Mutating a minibinder against a Flavobacteriaceae OmpA-like domain

The target is an OmpA-like domain-containing protein from Flavobacteriaceae, possibly a single domain of a larger chain. The binder is a 64-residue minibinder with three helices.

Target sequence: MIQVTQGDDLAKVFKIENIYFDFDKSNIRYDASVQLAKILEVMQEYPKMKIDVRSHTDSRGSDSYNMALSDRRVKSTIKWLIANGVSADRLTGRGYGESQLTNHCSNGVDCSKEEHQANRRSEFIIVSME

Starting binder: SIDYDSMSEAELRKTLAERIREMMKAGPNMAKFIREVEANPRVEKIAGEVAKPVDNEEAEEESQ

The site spans a helical stretch of the target from Tyr30 to Gln44, a second around Trp80 and Asn84, and an adjoining loop. The starting binder covers it mainly with helices 1 and 2, while the end of helix 3 reaches toward target Phe23 and Arg60. All structures and outcomes here are computed, and none has been confirmed by experiment.

Each candidate is made from the current lead, initially the starting binder, and compared with it. Its mutations carry forward only if it takes the lead.

1. I34T+A51N+E62L is strongly disfavored by the calculation, and no reliable complex emerges. In the current lead, binder Ile34 rests on target Ser33, Val34 and Ala37, while binder Ala51 meets target Tyr30 and binder Glu62 meets target Phe23. Polar replacements at 34 and 51 may spoil nonpolar contacts, though the effects cannot be separated.

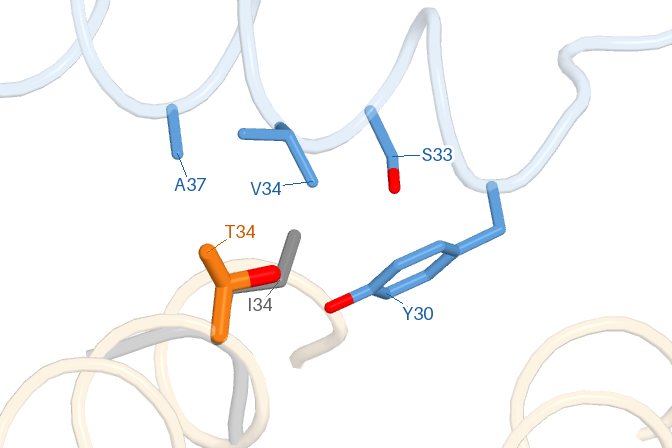
I34T beside target Tyr30, Ser33, Val34 and Ala37, with the old side chain gray, the new one orange and target residues blue. Each close-up shows one of several predicted models, with close polar atoms joined by dashes; the description keeps to bonds found in a majority of the models.

2. With P28S+N29G, predicted affinity rises, and this candidate becomes the current lead. Both loop positions only graze the target near Asn84, before and after. Binder Ile34 gains contact with target Tyr30, while binder Arg35 loses its hydrogen bond to target Gln44. A more flexible loop may let helix 2 settle better.

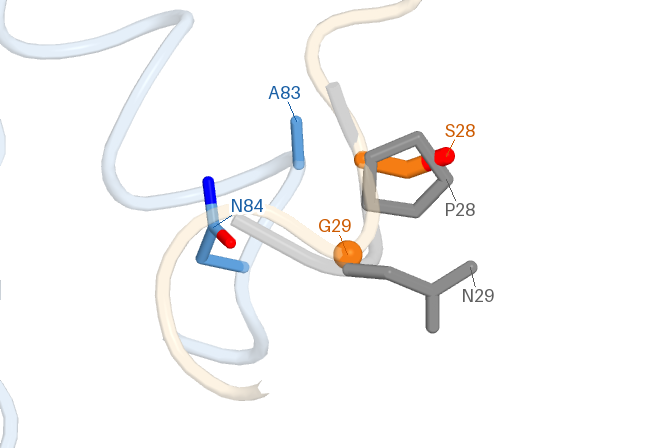
P28S+N29G near target Ala83 and Asn84.

3. M30D+A59Y+E60W lowers predicted affinity. Binder Met30 lies against target Tyr30 and Trp80 and makes a backbone hydrogen bond to target Asn84; aspartate keeps none of this. A short, charged side chain probably suits these aromatic rings poorly. Binder Tyr59 stays marginal, and position 60 loses target Lys113.

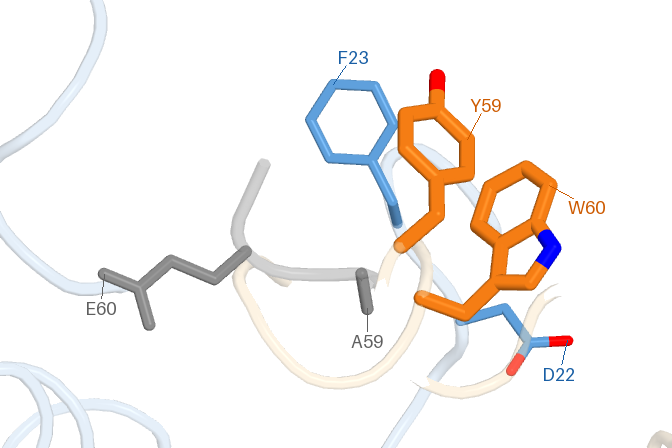
E60W and A59Y near target Asp22 and Phe23, with the old binder superposed on the new pose.

4. The calculation disfavors I20M+A31N. Binder Met20 still meets target Tyr30, and binder Asn31 keeps target Asn84 while adding Leu40. However, binder Met24 loses target Arg29 and Tyr30, which may outweigh the added contacts.

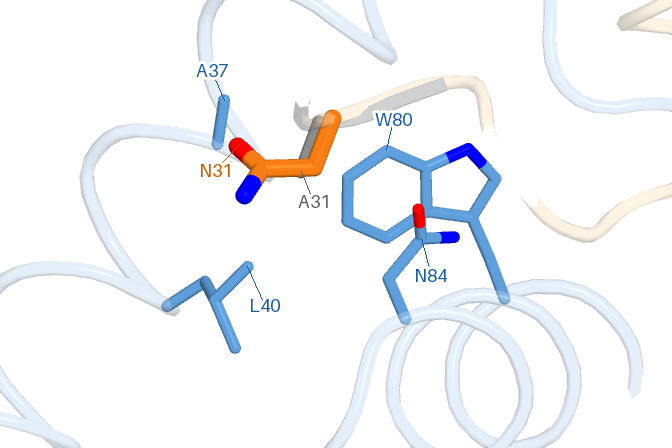
A31N among target Ala37, Leu40, Trp80 and Asn84.

5. E60K leaves predicted affinity about the same. Binder position 60 trades contact with target Lys113 for a glancing approach to Arg120. Tolerance of a charge reversal suggests that the original contact contributes little.

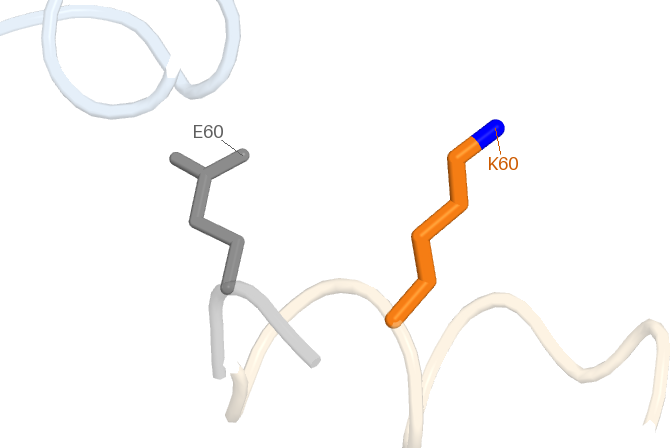
E60K, with the old binder superposed on the new pose and no target residue close enough to draw.

6. Predicted affinity falls with G29F+V54W+E62L. Binder Phe29 remains peripheral, Trp54 finds no lasting partner, and Leu62 keeps the contact with target Phe23. The contacts offer no clear explanation, although losing glycine could stiffen the loop.

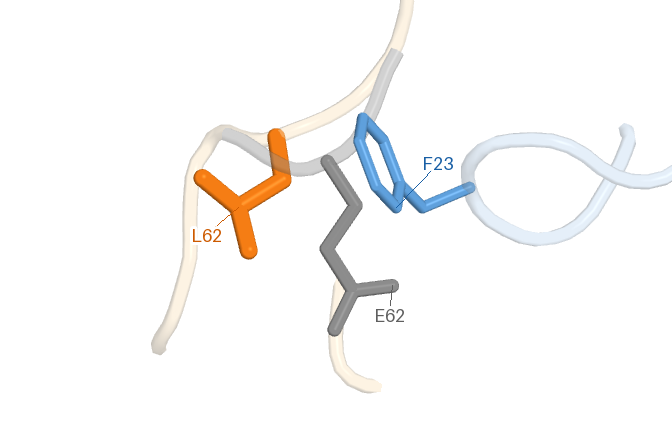
E62L beside target Phe23.

7. V54T+N56D+E60Q makes little difference to the calculation. Binder positions 54 and 56 have little or no target contact in either form, and position 60 moves from target Lys113 to Phe23. This stretch appears tolerant of polar substitutions.

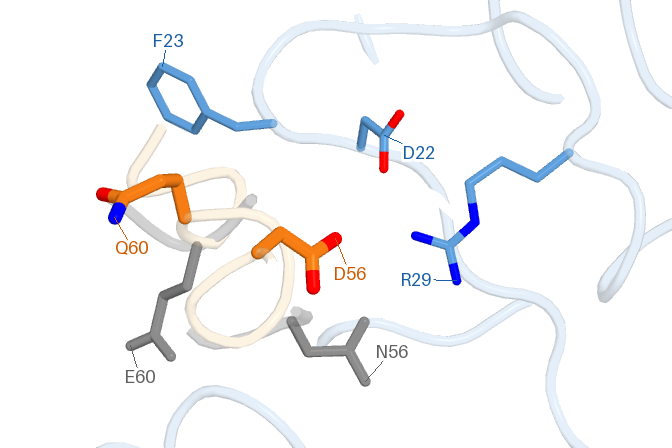
E60Q and N56D near target Asp22, Phe23 and Arg29, with the old binder superposed on the new pose.

8. R35I+A47L+E60D sends predicted affinity sharply down, leaving no dependable binding mode. In the current lead, binder Arg35 skims target Leu40 and Glu41, and binder Ala47 sits at the edge of target Tyr30. Since position 60 tolerates other changes, crowding at 47 or loss of the arginine is the likelier cause.

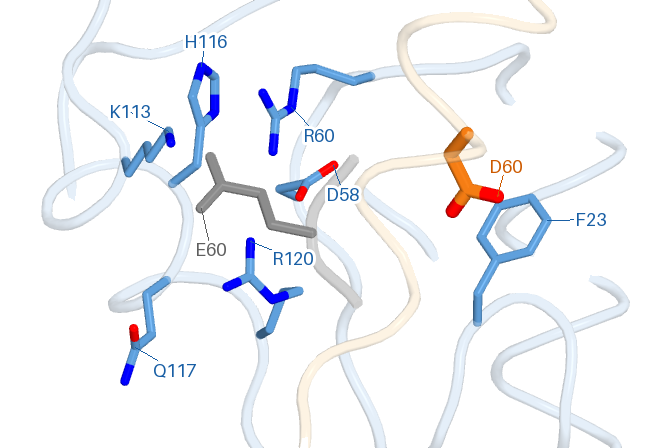
E60D superposed on the earlier pose, near target Phe23, Arg60, Lys113 and Arg120.

9. S28G+M30H+V54Q is heavily disfavored, and the model cannot place the binder with confidence. Binder positions 28 and 54 are peripheral in the current lead, whereas Met30 touches both target Tyr30 and Trp80. A rigid, polar histidine may fit there less well than flexible methionine.

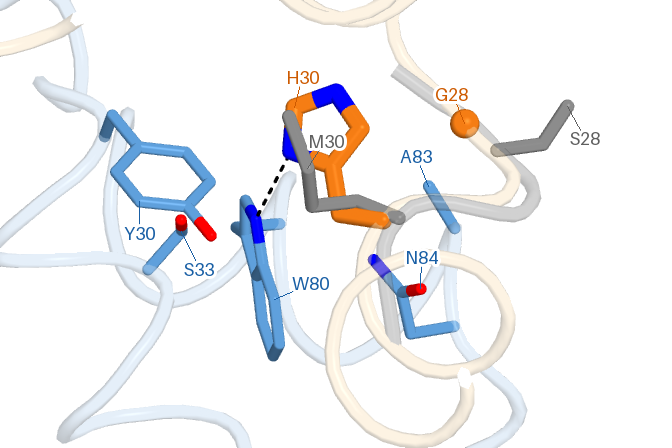
M30H and S28G near target Tyr30, Ser33, Trp80, Ala83 and Asn84.

10. For I20A+E57Q+E61G, predicted affinity falls. Binder Ala20 still reaches target Tyr30 but offers less surface, and binder Ile34 loses that ring. The salt bridge from binder Glu57 to target Lys113 disappears, as does a faint contact at 61. Either the packing or the charge pair could account for the decline.

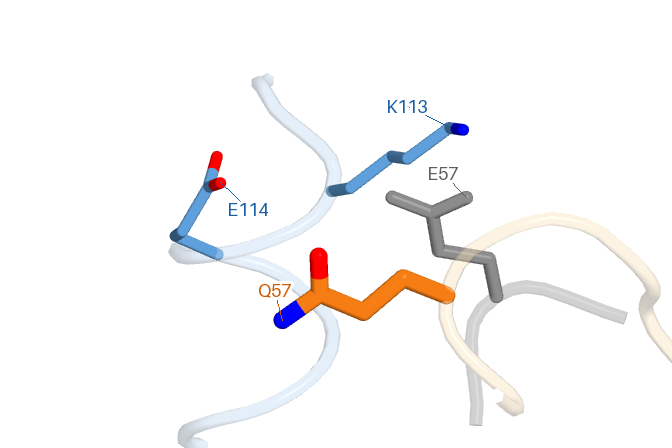
E57Q near target Lys113 and Glu114.

11. S28T+E62D is essentially neutral in the calculation. Binder Thr28 stays on the rim by target Ala83, and the shorter Asp62 only brushes target Phe23 and Arg60. Close contact with Phe23 seems dispensable.

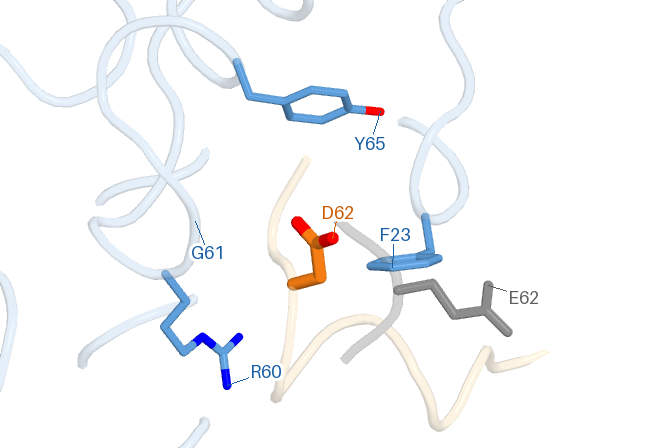
E62D near target Phe23, Arg60, Gly61 and Tyr65, with the old binder superposed on the new pose.

12. Predicted affinity holds steady with E38K+P53E+N56Q. Binder Lys38 removes a like-charge pairing with target Glu41 but hardly engages it, and positions 53 and 56 make no lasting contact. The pose shifts, bringing binder Asp55 against target Arg29 but also near the negative Asp31. Gains and losses may cancel.

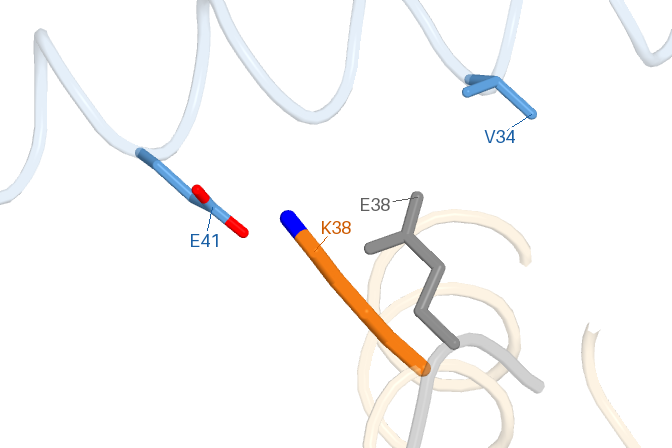
E38K near target Val34 and Glu41.

13. A47W+P53H+N56L produces a steep fall in predicted affinity and no credible complex. Binder positions 53 and 56 have little or no target contact and accept other residues in the previous candidate. That points to position 47, where tryptophan may be too large for the space beside target Tyr30.

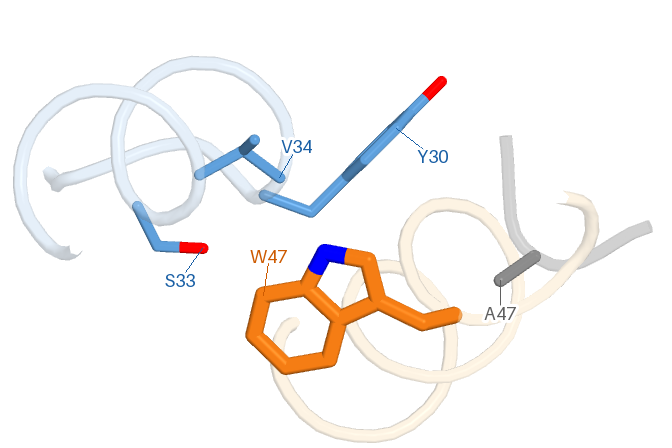
A47W beside target Tyr30, Ser33 and Val34.

14. The calculation strongly disfavors I34F+E57I+E62K and finds no trustworthy pose. Binder Ile34 fits against target Tyr30, Ser33, Val34 and Ala37, where a phenyl ring may be too bulky. The other mutations remove the acidic partner of target Lys113 and reverse a charge beside target Phe23, so the cause is uncertain.

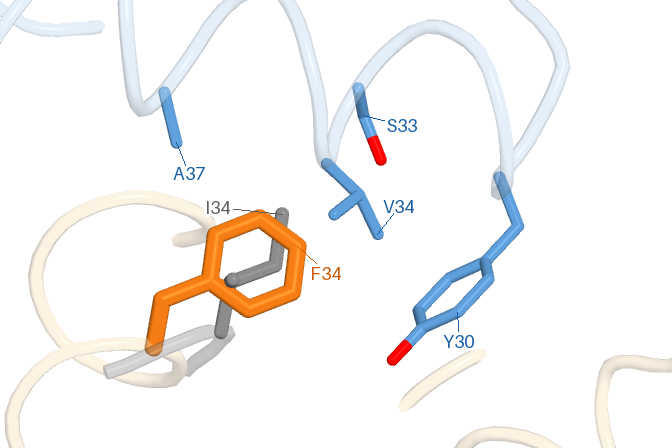
I34F against target Tyr30, Ser33, Val34 and Ala37.

15. A59M+E61W barely changes predicted affinity. Both binder positions give up faint contacts with target Phe23, and binder Glu62 loses it too. The larger hydrophobic side chains find no steady partner.

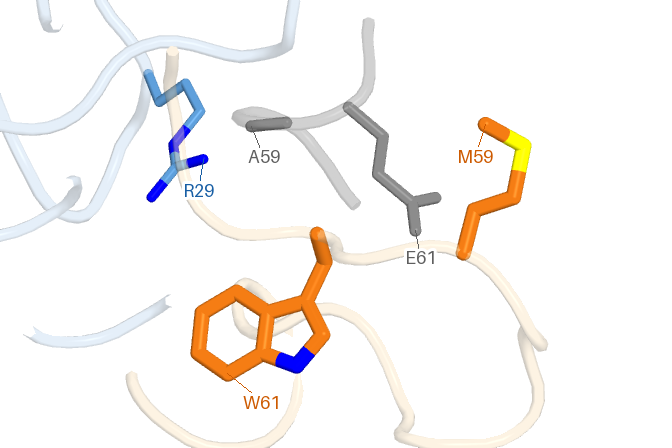
A59M+E61W near target Arg29, with the old binder superposed on the new pose.

16. M24F is favored by the calculation and becomes the current lead. Like the methionine, binder Phe24 lies against target Arg29 and Tyr30, but its flat ring probably matches the guanidinium group and aromatic ring better. Binder Ala31 gains contact with target Trp80, while binder Gly27 loses a backbone hydrogen bond to target Asn84.

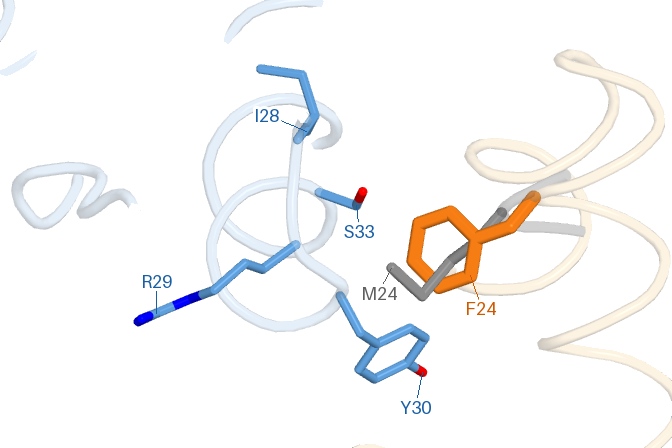
M24F beside target Ile28, Arg29, Tyr30 and Ser33.

17. Predicted affinity rises with E38Q+E44A+G48L, which takes over as the current lead. Binder Gly48 hardly reaches target Tyr30, whereas leucine presses against both Tyr30 and Asp31, and binder Ala47 now meets Tyr30 too. Binder Gln38 removes the like charge near target Glu41, and position 44 stays out of contact. Filling the gap at 48 is a plausible cause, but is not tested alone.

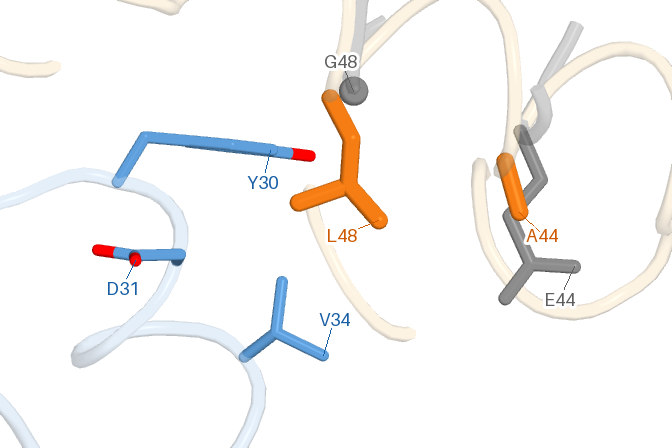
G48L and E44A, shown with target Tyr30, Asp31 and Val34.

18. A47L+E61A+Q64E brings a large drop in predicted affinity, with no reliable docking. In the current lead, binder Glu61 forms a salt bridge with target Lys113, and binder Gln64 touches target Phe23 and Tyr65. Losing these could matter, but binder Ala47 now sits directly against target Tyr30, and enlarging it again coincides with loss of the pose.

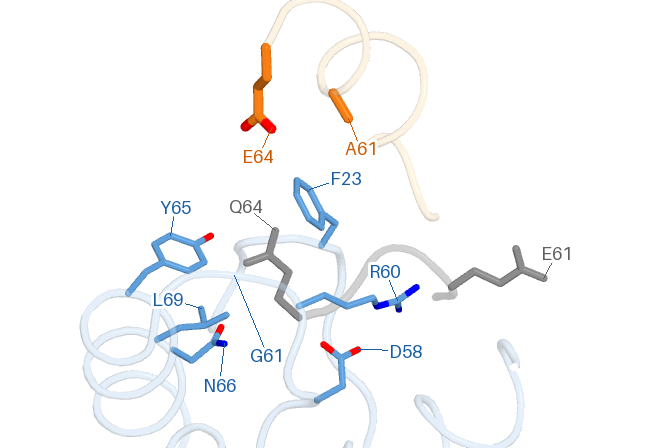
Q64E and E61A superposed on the earlier pose, near target Phe23, Asp58, Arg60 and Tyr65.

19. The calculation favors K45E+E58M+E60K, making it the current lead. Binder Glu45 and Lys60 have no steady target contact, and Met58 only grazes target Asn27. The pose shifts: binder Gln64 leaves target Phe23, while binder Asp55 meets target Arg29 and hydrogen-bonds to the Tyr30 backbone, despite the nearby Asp31. The gain appears indirect and cannot be assigned to one mutation.

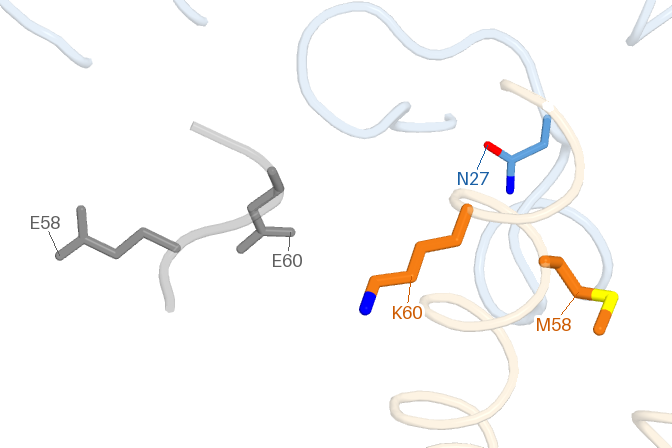
E60K and E58M near target Asn27, with the old binder superposed on the new pose.

The best design overall is candidate 19, carrying M24F+P28S+N29G+E38Q+E44A+K45E+G48L+E58M+E60K. Its predicted affinity is far above that of the starting binder, and its interface is modelled with confidence.

Final binder: SIDYDSMSEAELRKTLAERIREMFKAGSGMAKFIREVQANPRVAEIALEVAKPVDNEMAKEESQ

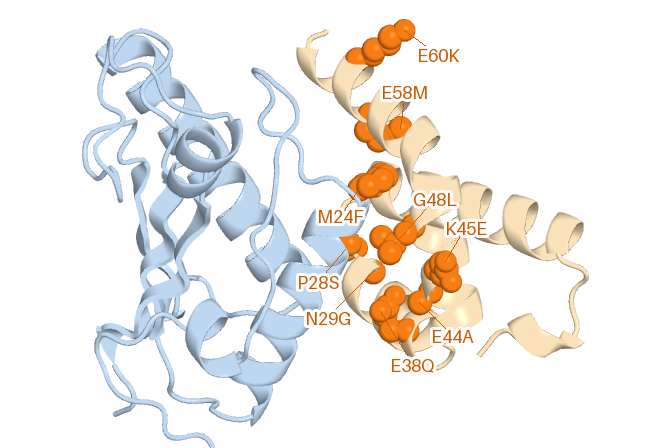
The final complex, with the target pale blue, the binder pale orange and side chains that differ from the start as orange spheres.

The predictions favor a hydrophobic pocket around target Tyr30, formed by binder Ile20, Phe24, Met30, Phe33, Ile34, Ala47, Leu48 and Ala51. An aromatic ring at 24, also covering target Arg29, is the one gain traced to a single mutation. Grouped mutations suggest a flexible nonpolar side chain at 30 to reach target Trp80, a branched aliphatic one at 34, leucine at 48, and small residues at 47 and 51.

Around this pocket, the favored design has backbone hydrogen bonds from binder Met30 and Ala31 to target Asn84, preceded by a serine-glycine loop. Binder Asp55 meets target Arg29 and the Tyr30 backbone, while binder Ala59, Glu62 and Ser63 hydrogen-bond to target Lys25 or Asn27. Contacts at this end of helix 3 vary between models and deserve less weight.

The calculations argue against bulk at 47, polar or charged residues at 30, and either threonine or phenylalanine at 34, although each was tried only alongside other mutations.